Tuning an antibody Fv against a bacterial ACT domain-containing protein

Target sequence (its residues carry no chain prefix below): MPRGNMIFFTNDDKPGVIGGIGTVLGKCNVNIAGMHLGRERQGGRALALLLVDDPVRTEVIEQVRKLANILSAKVVRV

Starting heavy (HC) and light (LC) variable domains, each numbered sequentially: VH: EVQLQQSGPELVKPGASVKISCKASGYTFTSHPMNWVKQSHGKNLEWIGLINPGNGETRYNQKFKGKATLTVDKSSRTAYMELLSLTSEDSAVYYCARLNSKLPTMDVWGAGTTVTVSS VL: DIQMTQTTSSLSASLGDRVTISCRASQDVDIFLHWYQQKPDGTVNLLIFYVVFLQSGVPSRFSGSGSGTDYSLTISNLEQEDIATYFCQQIRSSPTTFGGGTKLEIK

Backbone model:
């Protein structure tokens, strides 16, 4: 089975949102291996999937959730 | 270029068995589990199972336990599916499909192998 | 097993149309839903993963949406090459299961 660690989040489409997440992850020593950006056609909701190298600790995801313009965040492991 | 080359069509009699192949090229075979999918009547897709070529580990849809057996040959980069005790219900197109290494997606599919069971 | 239902089995539309294909799950599948395209020659391509993300090489006229049990795929400017059958797939629960497919034809 493939192994992967992912953060899936939804956000307001504002400048600096992705940068803010990158700063939190960098400070927590989480390396971003890849990124996918998406938008629902009807709702215009901005969505992102970050592939990360290591399992994401609870305190890290909580810090992401506290960032301005983050509407939701969840950790996905496969 | 990533490719999955499936063996040619099979015409078989009820009660027989058949083994179809899926040869991989253009990527690290052992890093990507191989799925098998049945398509009946040109429409309905059913997941049969998957095999991890790195360690030989398999997972089966319970519906296909006893019907399908998945194996690999690492040296030839080939995945195999054997179907046992064939009936007309087994007539279908069978696909192999590679699982992505980071995402649970079937990102590359073979062209399919048609199996026709007739008397 | 989670049952995936595509109630529209066949759909006919004109070039340039906006087309929406629906998929319903028997229980909540959250973000764990993908879309595949099967061309008339049998070729199968991953189209959209995790509801909204386009696979590399997929034109931007394709989009996905939905949550819970209701999901959709939209083609915003139908082209001849979009003649295909479209399948949703849930990956939340084993075994992974597919919708019955929606065949799209151009009038």
């Amino acid at each position: 089975m493939p192994r992967g660690n992912m953060i899936f989040f939804t956000n307001d489409d504002k400048p600096g949102v992705i940068g803010g997440i990158g700063t939190v992850l960098g400070k927590c020593n989480v390396n971003i291996a890849g990124m996918h950006l998406g938008r629902e056609r009807q709702g215009g909701r901005a969505l992102a999937l970050l592939l990360v190298d290591d399992p994401v600790r609870t305190e890290v995801i909580e810090q992401v959730r506290k960032l301005a313009n983050i509407l939701s965040a969840k950790v996905v492991r496969v | 270029e990533v490719q999955l080359q499936q063996s040619g069509p099979e015409l078989v009699k009820p009660g027989a068995s058949v083994k179809i192949s899926c040869k991989a090229s253009g990527y690290t075979f052992t890093s990507h589990p191989m799925n098998w999918v049945k398509q009946s009547h040109g429409k309905n897709l059913e997941w049969i199972g998957l095999i991890n070529p790195g360690n030989g580990e398999t997972r089966y849809n319970q519906k296909f336990k006893g019907k399908a057996t998945l194996t690999v040959d690492k040296s030839s980069r080939t995945a195999y599916m054997e179907l046992l005790s064939l009936t007309s219900e087994d007539s279908a197109v069978y696909y192999c499909a590679r699982l992505n290494s980071k995402l649970p997606t079937m990102d590359v599919w073979g062209a399919g192998t048609t199996v026709t069971v007739s008397s | 097993d989670i049952q995936m239902t595509q109630t529209t089995s066949s759909l006919s539309a004109s070039l340039g149309d906006r087309v929406t294909i629906s998929c319903r799950a028997s229980q909540d599948v959250d973000i764990f839903l993908h879309w595949y395209q099967q061309k008339p020659d049998g070729t199968v391509n991953l189209l959209i993963f995790y509801v909204v993300f386009l696979q590399s090489g997929v034109p931007s006229r394709f989009s996905g949406s939905g949550s819970g049990t209701d999901y959709s795929l939209t083609i915003s400017n139908l082209e001849q090459e979009d003649i295909a059958t479209y399948f949703c797939q849930q990956i939340r629960s084993s075994p992974t299961t597919f919708g019955g497919g929606t065949k799209l034809e151009i009038k």

All structures and binding outcomes here are computed predictions, and none has been measured.

HC Pro33 packs against the target's Met1, HC Asn52 grazes it, and HC Leu50 has no steady contact. What verdict describes the predicted effect on binding of HC Pro33→Leu, Leu50→Glu and Asn52→Ile?

Decline. The variant has no reliable pose, so its contacts cannot be read. Leucine may be too bulky at HC 33, though any of the mutations could be responsible. The starting design remains the incumbent, the best so far.

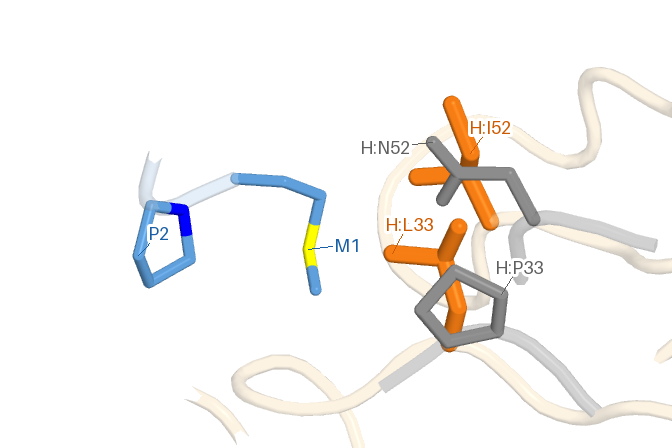
HC Pro33→Leu and Asn52→Ile near Met1 and Pro2, with old side chains gray, new ones orange and target residues blue. Throughout, dashed lines are the polar contacts of just the one model drawn; the description keeps to bonds found in a majority of the models.

HC His32 has no steady contact, while HC Pro104 rests on Val78. How should a variant with HC His32→Tyr and Pro104→Ile rank against the incumbent in predicted binding?

About level, so the incumbent stays. HC Tyr32 finds no partner, and HC Ile104 keeps the Val78 contact, which suggests that either nonpolar side chain can serve there. Packing on Met1 passes from HC Pro33 to HC Arg59.

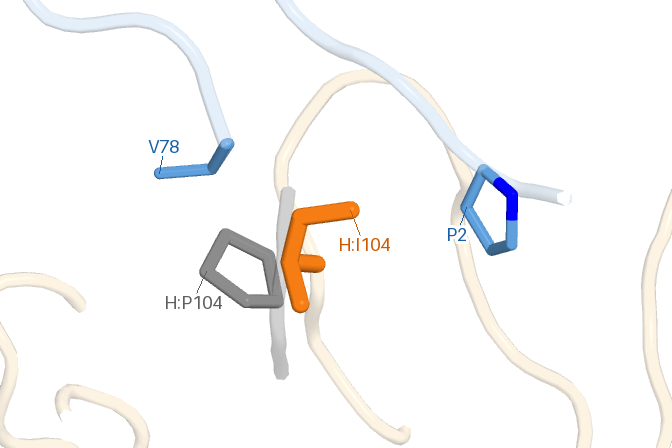
HC Pro104→Ile beside Pro2 and Val78.

HC Pro33 lies against Met1, and LC Tyr50 against Met6 and Leu49. Would HC Pro33→Val with LC Tyr50→Ile be expected to bind more weakly or more strongly?

More weakly, most likely, and no dependable pose emerges. Isoleucine may cover the target's hydrophobic strands less well than a flat ring does, but the valine could also contribute.

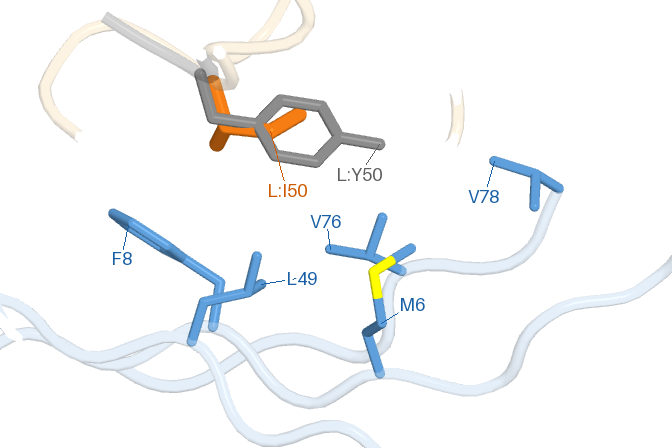
LC Tyr50→Ile among Met6, Phe8, Leu49 and Val76.

LC Asp30 forms a salt bridge with Lys74, and LC Val52 touches Leu47. Should LC Asp30→Ser with Val52→Ile count as a predicted gain in binding?

No, it is predicted to lose binding, and its placement is uncertain. Serine has no charge to offer Lys74, a plausible cost that cannot be separated from the extra bulk at LC 52.

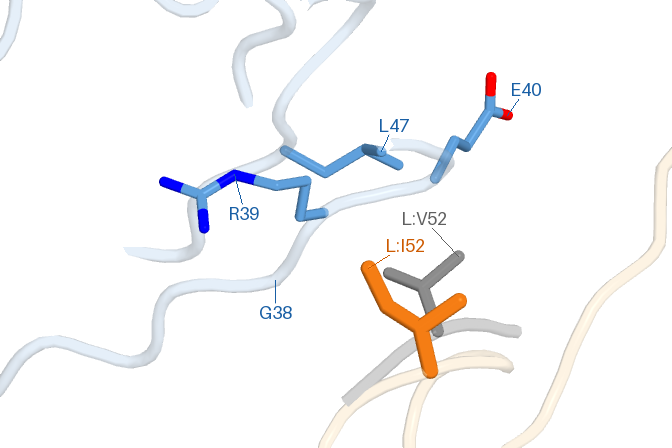
LC Val52→Ile near Gly38, Glu40 and Leu47.

HC Pro33 sits on Met1, which HC Asn52 only brushes. What do HC Pro33→Ala and Asn52→Asp do to predicted binding?

Improvement. Both new residues touch Met1 only lightly, and HC Arg59 now packs against it. These contacts do not explain the gain, although alanine's advantage over the leucine and valine variants hints that HC 33 is best kept small. Both mutations are carried forward.

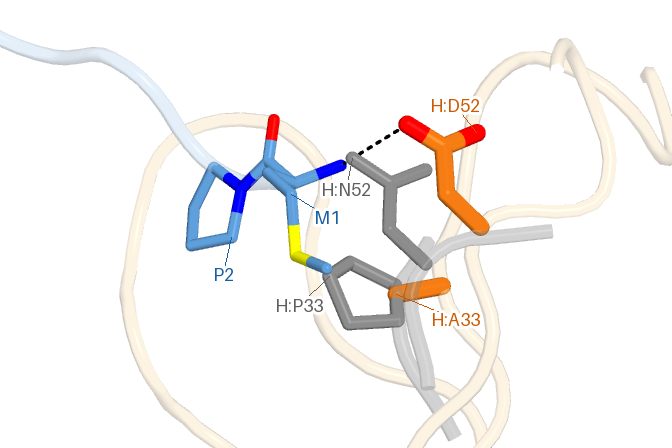
HC Pro33→Ala and Asn52→Asp beside Met1 and Pro2.

HC Ser101 skims Pro2 and Arg3, LC Ile31 packs on Phe8, and LC Phe32 on Val76. Where should HC Ser101→Asn with LC Ile31→Leu and Phe32→Asp rank in predicted binding?

Far above the incumbent. LC Asp32 makes a salt bridge with Lys74, LC Asp30 adds a backbone hydrogen bond to that lysine, and LC Leu31 stays on Phe8. HC Asn101 forms a backbone-to-backbone hydrogen bond with Gly4. HC Leu99 moves from Pro2 to Val78 and HC Pro104 reaches Met6, while HC Leu50 and Arg59 leave Met1.

A second carboxylate at the lysine and a backbone anchor at Gly4 plausibly outweigh the lost aromatic contact. No single mutation can be credited, and all three enter the new incumbent.

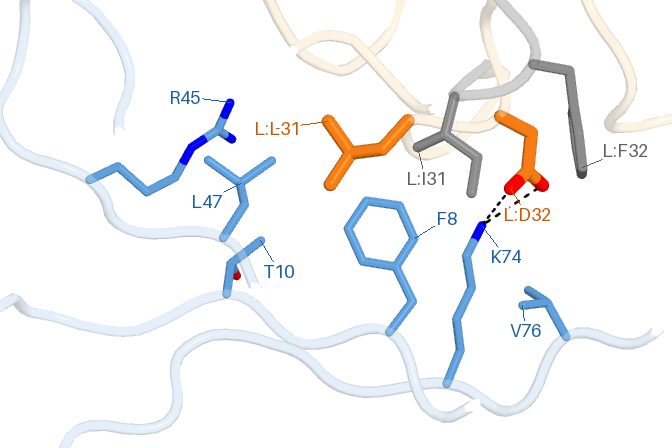
LC Ile31→Leu and Phe32→Asp near Phe8, Lys74 and Val76.

HC Ala33 grazes Met1, LC Tyr50 now covers Phe8, Leu49 and Val76, and LC Arg92 sits near the like-charged Lys74. Is weaker or stronger binding expected from HC Ala33→Tyr with LC Tyr50→Glu and Arg92→Met?

Much weaker, in all likelihood, with no convincing pose. Burying glutamate against hydrophobic side chains is costly, and tyrosine may crowd HC 33. Either could mask any benefit of removing the arginine.

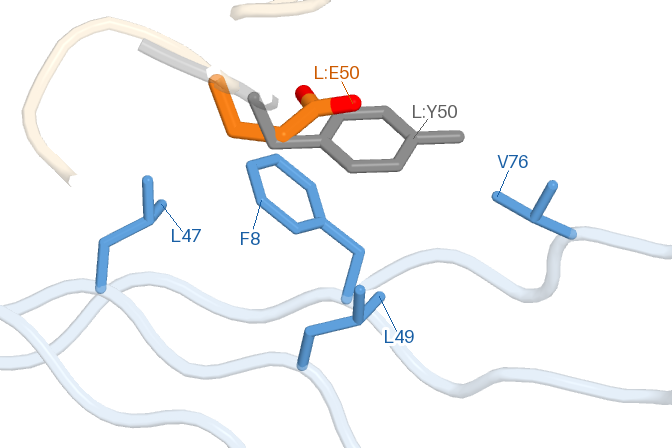
LC Tyr50→Glu facing Phe8, Leu49 and Val76.

LC Leu31 contacts Phe8, while LC Phe53 spreads over Phe8, His36 to Gly38, and Leu47 to Leu49. Is LC Leu31→Ile with Phe53→Pro a gain-of-binding variant in the predictions?

No, the computed loss is large, and the complex has no trustworthy arrangement. Proline cannot fill the space of a phenyl ring and constrains the backbone, making it the likelier cause, though the isoleucine may contribute.

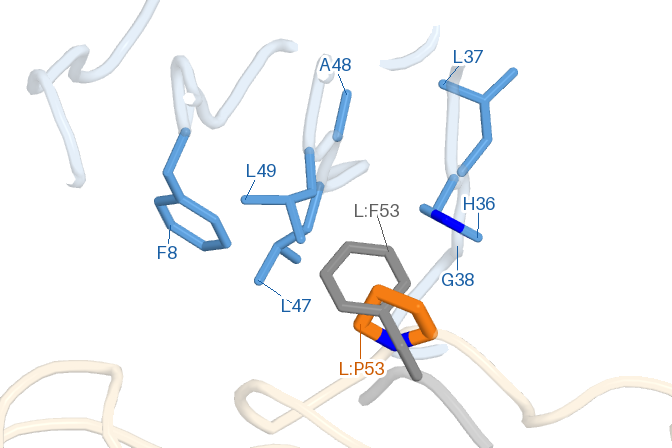
LC Phe53→Pro over Phe8, His36 to Gly38, and Leu47 to Leu49.

HC Asp52 now packs on Met1, HC Asn100 brushes Val78, and LC Leu31 meets Phe8. Which word sums up the predicted binding effect of HC Asp52→Asn and Asn100→Asp with LC Leu31→Ile?

Decline, and a steep one. LC Ile31 still reaches Phe8, but HC Asn52 only grazes Met1 and HC Asp100 just touches Pro2. The Gly4 hydrogen bond disappears, HC Leu99 slips from Val78 back to Pro2, and HC Pro104 leaves Met6. The third heavy-chain loop seems to lose its seating, though which mutation disturbs it is unclear.

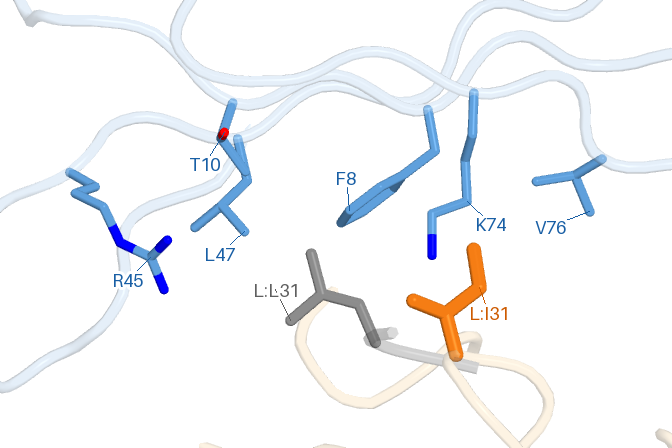
LC Leu31→Ile near Phe8, Thr10 and Leu47.

HC His32 lightly touches Met1, HC Asn101 bonds to Gly4, and LC Arg92 neighbors Lys74. How does the prediction rank HC His32→Tyr and Asn101→Asp with LC Arg92→Tyr?

Below the incumbent. Neither tyrosine makes a steady contact, and HC Asp101 merely skims Arg3, Gly4 and Val78. HC Pro104 loses Met6, and LC Phe53 loses Gly38. Giving up the backbone bond may cost more than relieving the charge repulsion returns.

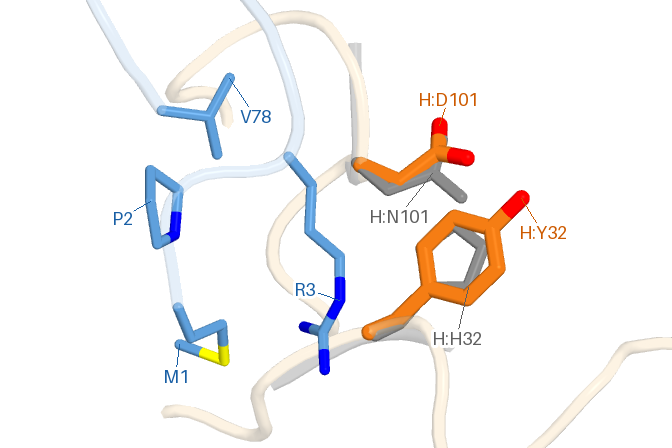
HC Asn101→Asp and His32→Tyr near Met1, Pro2, Arg3 and Val78.

LC Asp30 holds Lys74 by both salt bridge and backbone hydrogen bond, and LC Tyr50 lies on Phe8, Leu49 and Val76. Would LC Asp30→Trp with Tyr50→Ile be predicted to weaken binding or strengthen it?

Weaken it greatly, with no pose that can be relied on. The pair removes a charge partner and an aromatic ring together. Each position has also changed in earlier losing variants, so both losses may matter.

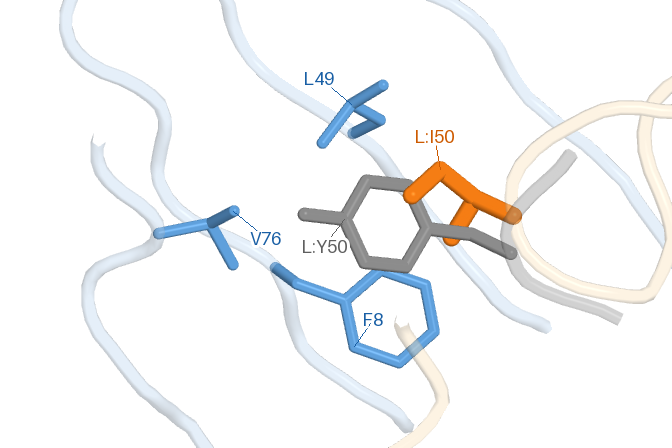
LC Tyr50→Ile against Phe8, Leu49 and Val76.

HC Leu103 lightly touches Met6, His36, Leu49, Leu51 and Val78. LC Asp30 pairs with Lys74, and LC Phe53 covers the patch around Leu47. Do HC Leu103→Ile with LC Asp30→Glu and Phe53→Asn give a predicted gain?

No, they give a large predicted loss and no settled pose. Small, polar asparagine seems a poor replacement for the ring. The other mutations look conservative, but glutamate's extra length and isoleucine's earlier branching could matter too.

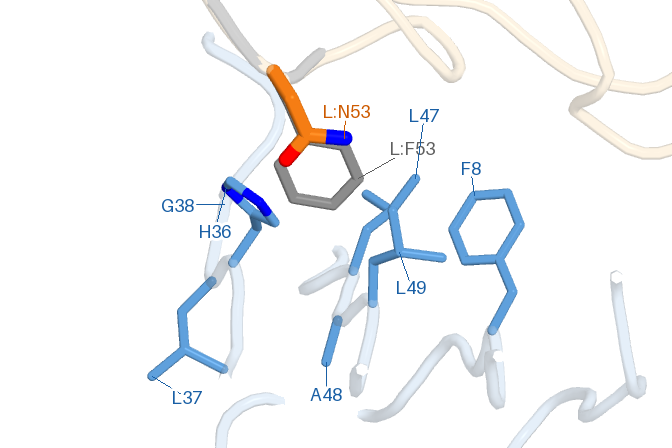
LC Phe53→Asn laid onto the incumbent's pose, near Phe8, His36, Leu47 and Leu49.

HC Leu103 sits loosely by Met6 and its neighbors, and LC Leu31 rests on Phe8. What is the forecast for binding with HC Leu103→Gly and LC Leu31→Val?

Decline, by a wide margin. LC Val31 keeps Phe8, while HC Gly103 only grazes Met6 and Val78. LC Phe49 loses Leu49, and LC Ser63 loses a hydrogen bond to Arg41. New packing by HC Ala33 on Met1 and HC Pro104 on Val76 does not compensate. The leucine at HC 103 may fill useful space despite its light contacts.

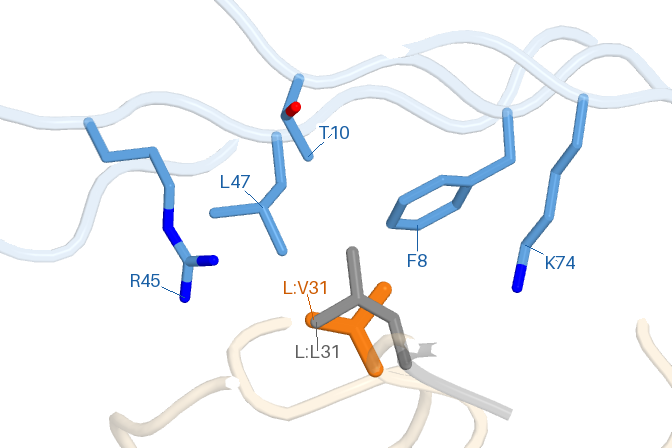
LC Leu31→Val beside Phe8, Thr10 and Leu47.

HC His32 brushes Met1, and HC Leu103 makes only glancing contacts around Leu49. Where would HC His32→Trp with Leu103→Phe stand in predicted binding?

Far below the incumbent. HC Trp32 has no steady partner, while HC Phe103 packs on Met6, His36, Leu49 and Leu51. However, the Gly4 bond goes, along with the contacts of HC Leu99 to Val78 and HC Pro104 to Met6. The ring may gain its packing by displacing the rest of the loop.

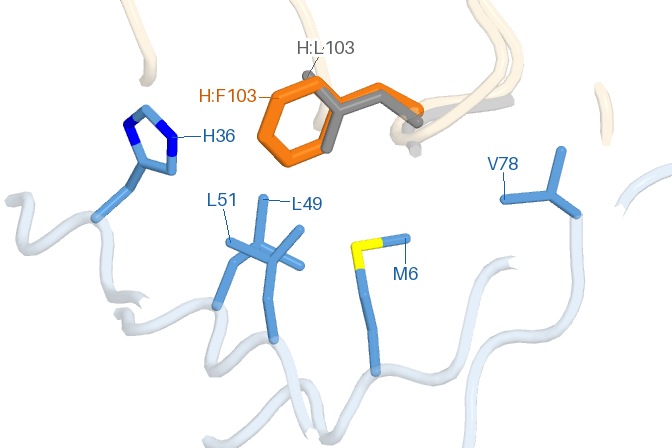
HC Leu103→Phe among Met6, His36, Leu49 and Leu51.

HC Leu103 skims the surface from Met6 to Leu51, and LC Phe53 spans Phe8 and the strands bearing His36 and Leu47. Should HC Leu103→Pro with LC Phe53→Tyr be expected to bind more weakly or more tightly?

Far more weakly. HC Pro103 packs on Leu49, and HC Lys102 gains contacts with the target's Asn5 and Val52, but the Gly4 bond is lost. LC Tyr53 hydrogen-bonds to the backbone of Leu47 and Ala48 yet gives up Phe8 and Gly38, and LC Val52 leaves Leu47. The hydroxyl may reposition the ring, or proline may distort the heavy-chain loop.

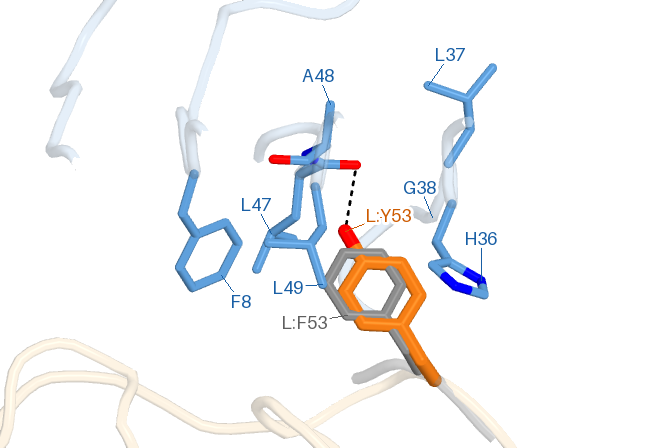
LC Phe53→Tyr near Phe8, His36, Leu47, Ala48 and Leu49.

LC Phe53 lies across Phe8, His36, Leu49 and their neighbors, while LC Arg92 is close to Lys74. Does the prediction make LC Phe53→Gly with Arg92→Tyr a gain-of-binding variant?

No, predicted binding drops sharply and the pose is unresolved. Glycine leaves the patch uncovered. The same LC Arg92→Tyr mutation earlier came with a smaller loss and a retained pose, which points toward the missing ring.

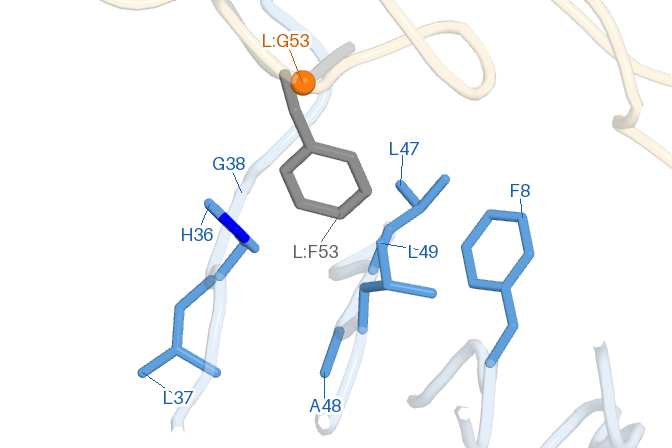
LC Phe53→Gly laid onto the incumbent's pose, facing Phe8, His36, Leu47 and Leu49.

LC Leu31 packs on Phe8, and LC Tyr50 on Phe8, Leu49 and Val76. What verdict fits predicted binding after LC Leu31→Val and Tyr50→Arg?

Decline, a large one. The pose shifts, leaving LC Val31 just touching Lys74 and LC Arg50 on Met6 and Leu49. The heavy chain gains contacts at Met1 and Pro2 but loses the Gly4 bond and packing on Val78 and Met6. Neither new residue covers Phe8, and a charged side chain probably suits this hydrophobic spot poorly.

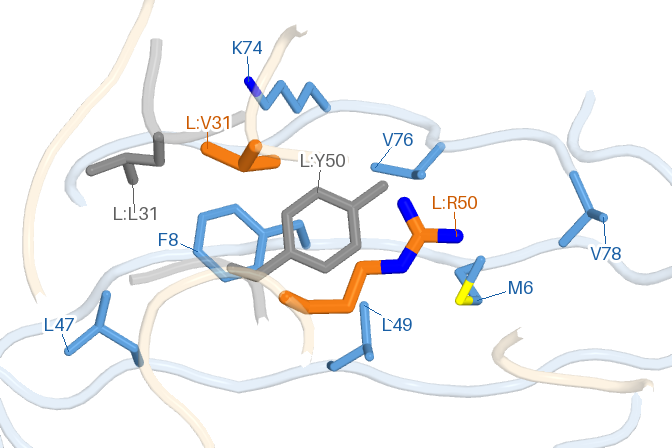
LC Tyr50→Arg and Leu31→Val near Met6, Phe8, Leu49 and Lys74.

HC Asn101 bonds through its backbone to Gly4, and LC Tyr50 rests on Phe8, Leu49 and Val76. How should HC Asn101→Gly with LC Tyr50→Phe be ranked for predicted binding?

Above the incumbent. HC Gly101 keeps the Gly4 bond, which needs no side chain, and LC Phe50 keeps the tyrosine's partners. HC Ala33 packs on Met1, while LC Ser63 loses its bond to Arg41 and LC Arg18 no longer sits near that like charge. Shedding a hydroxyl on a nonpolar surface may help, as may glycine's flexibility, but their effects are not separated. Both mutations are kept.

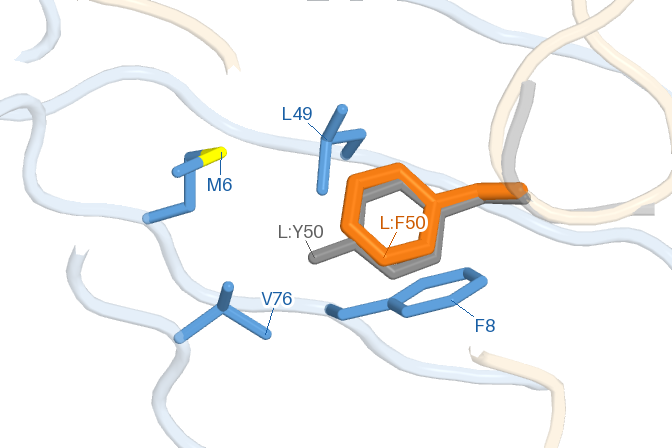
LC Tyr50→Phe among Met6, Phe8, Leu49 and Val76.

This variant is the best overall, predicted to bind far better than the start, with a confidently modelled interface. It carries HC Ala33, Asp52 and Gly101, and LC Leu31, Asp32 and Phe50.

Final sequences: VH: EVQLQQSGPELVKPGASVKISCKASGYTFTSHAMNWVKQSHGKNLEWIGLIDPGNGETRYNQKFKGKATLTVDKSSRTAYMELLSLTSEDSAVYYCARLNGKLPTMDVWGAGTTVTVSS VL: DIQMTQTTSSLSASLGDRVTISCRASQDVDLDLHWYQQKPDGTVNLLIFFVVFLQSGVPSRFSGSGSGTDYSLTISNLEQEDIATYFCQQIRSSPTTFGGGTKLEIK

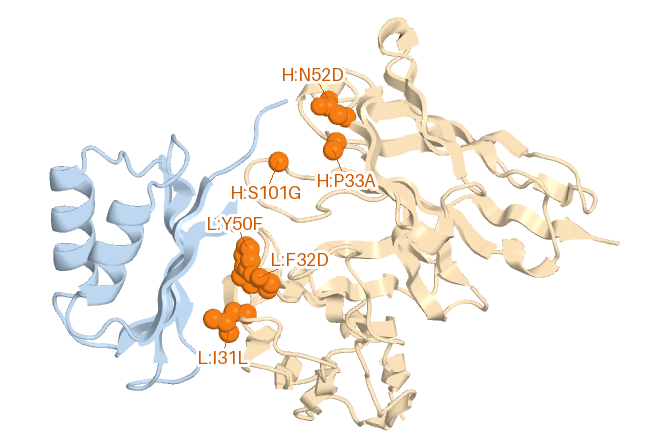
The final complex, with the target pale blue, the binder pale orange and side chains that differ from the start as orange spheres.

What, then, does this target want from a binder? The predictions favor aromatic cover for the largely hydrophobic face around Phe8, His36, Leu47, Leu49 and Val76. Phenylalanines at LC 50 and 53 supply it, supported by LC Leu31, Phe49 and Val52. At Lys74 they favor short acidic side chains, namely aspartates at LC 30 and 32. On the heavy chain they favor a small residue at HC 33 and aspartate at HC 52 beside Met1, leucine at HC 103, nonpolar packing from HC 99 and 104 onto Val78 and Met6, and a backbone at HC 101 that can bond to Gly4.

The predictions disfavor charged or aliphatic replacements at LC 50, bulk at HC 33, and every tested substitute for LC Asp30, LC Phe53 or HC Leu103, although each was tried alongside other mutations. Added contacts bring no predicted benefit in the variants that lose the Gly4 bond, so the heavy-chain loop's seating appears worth protecting.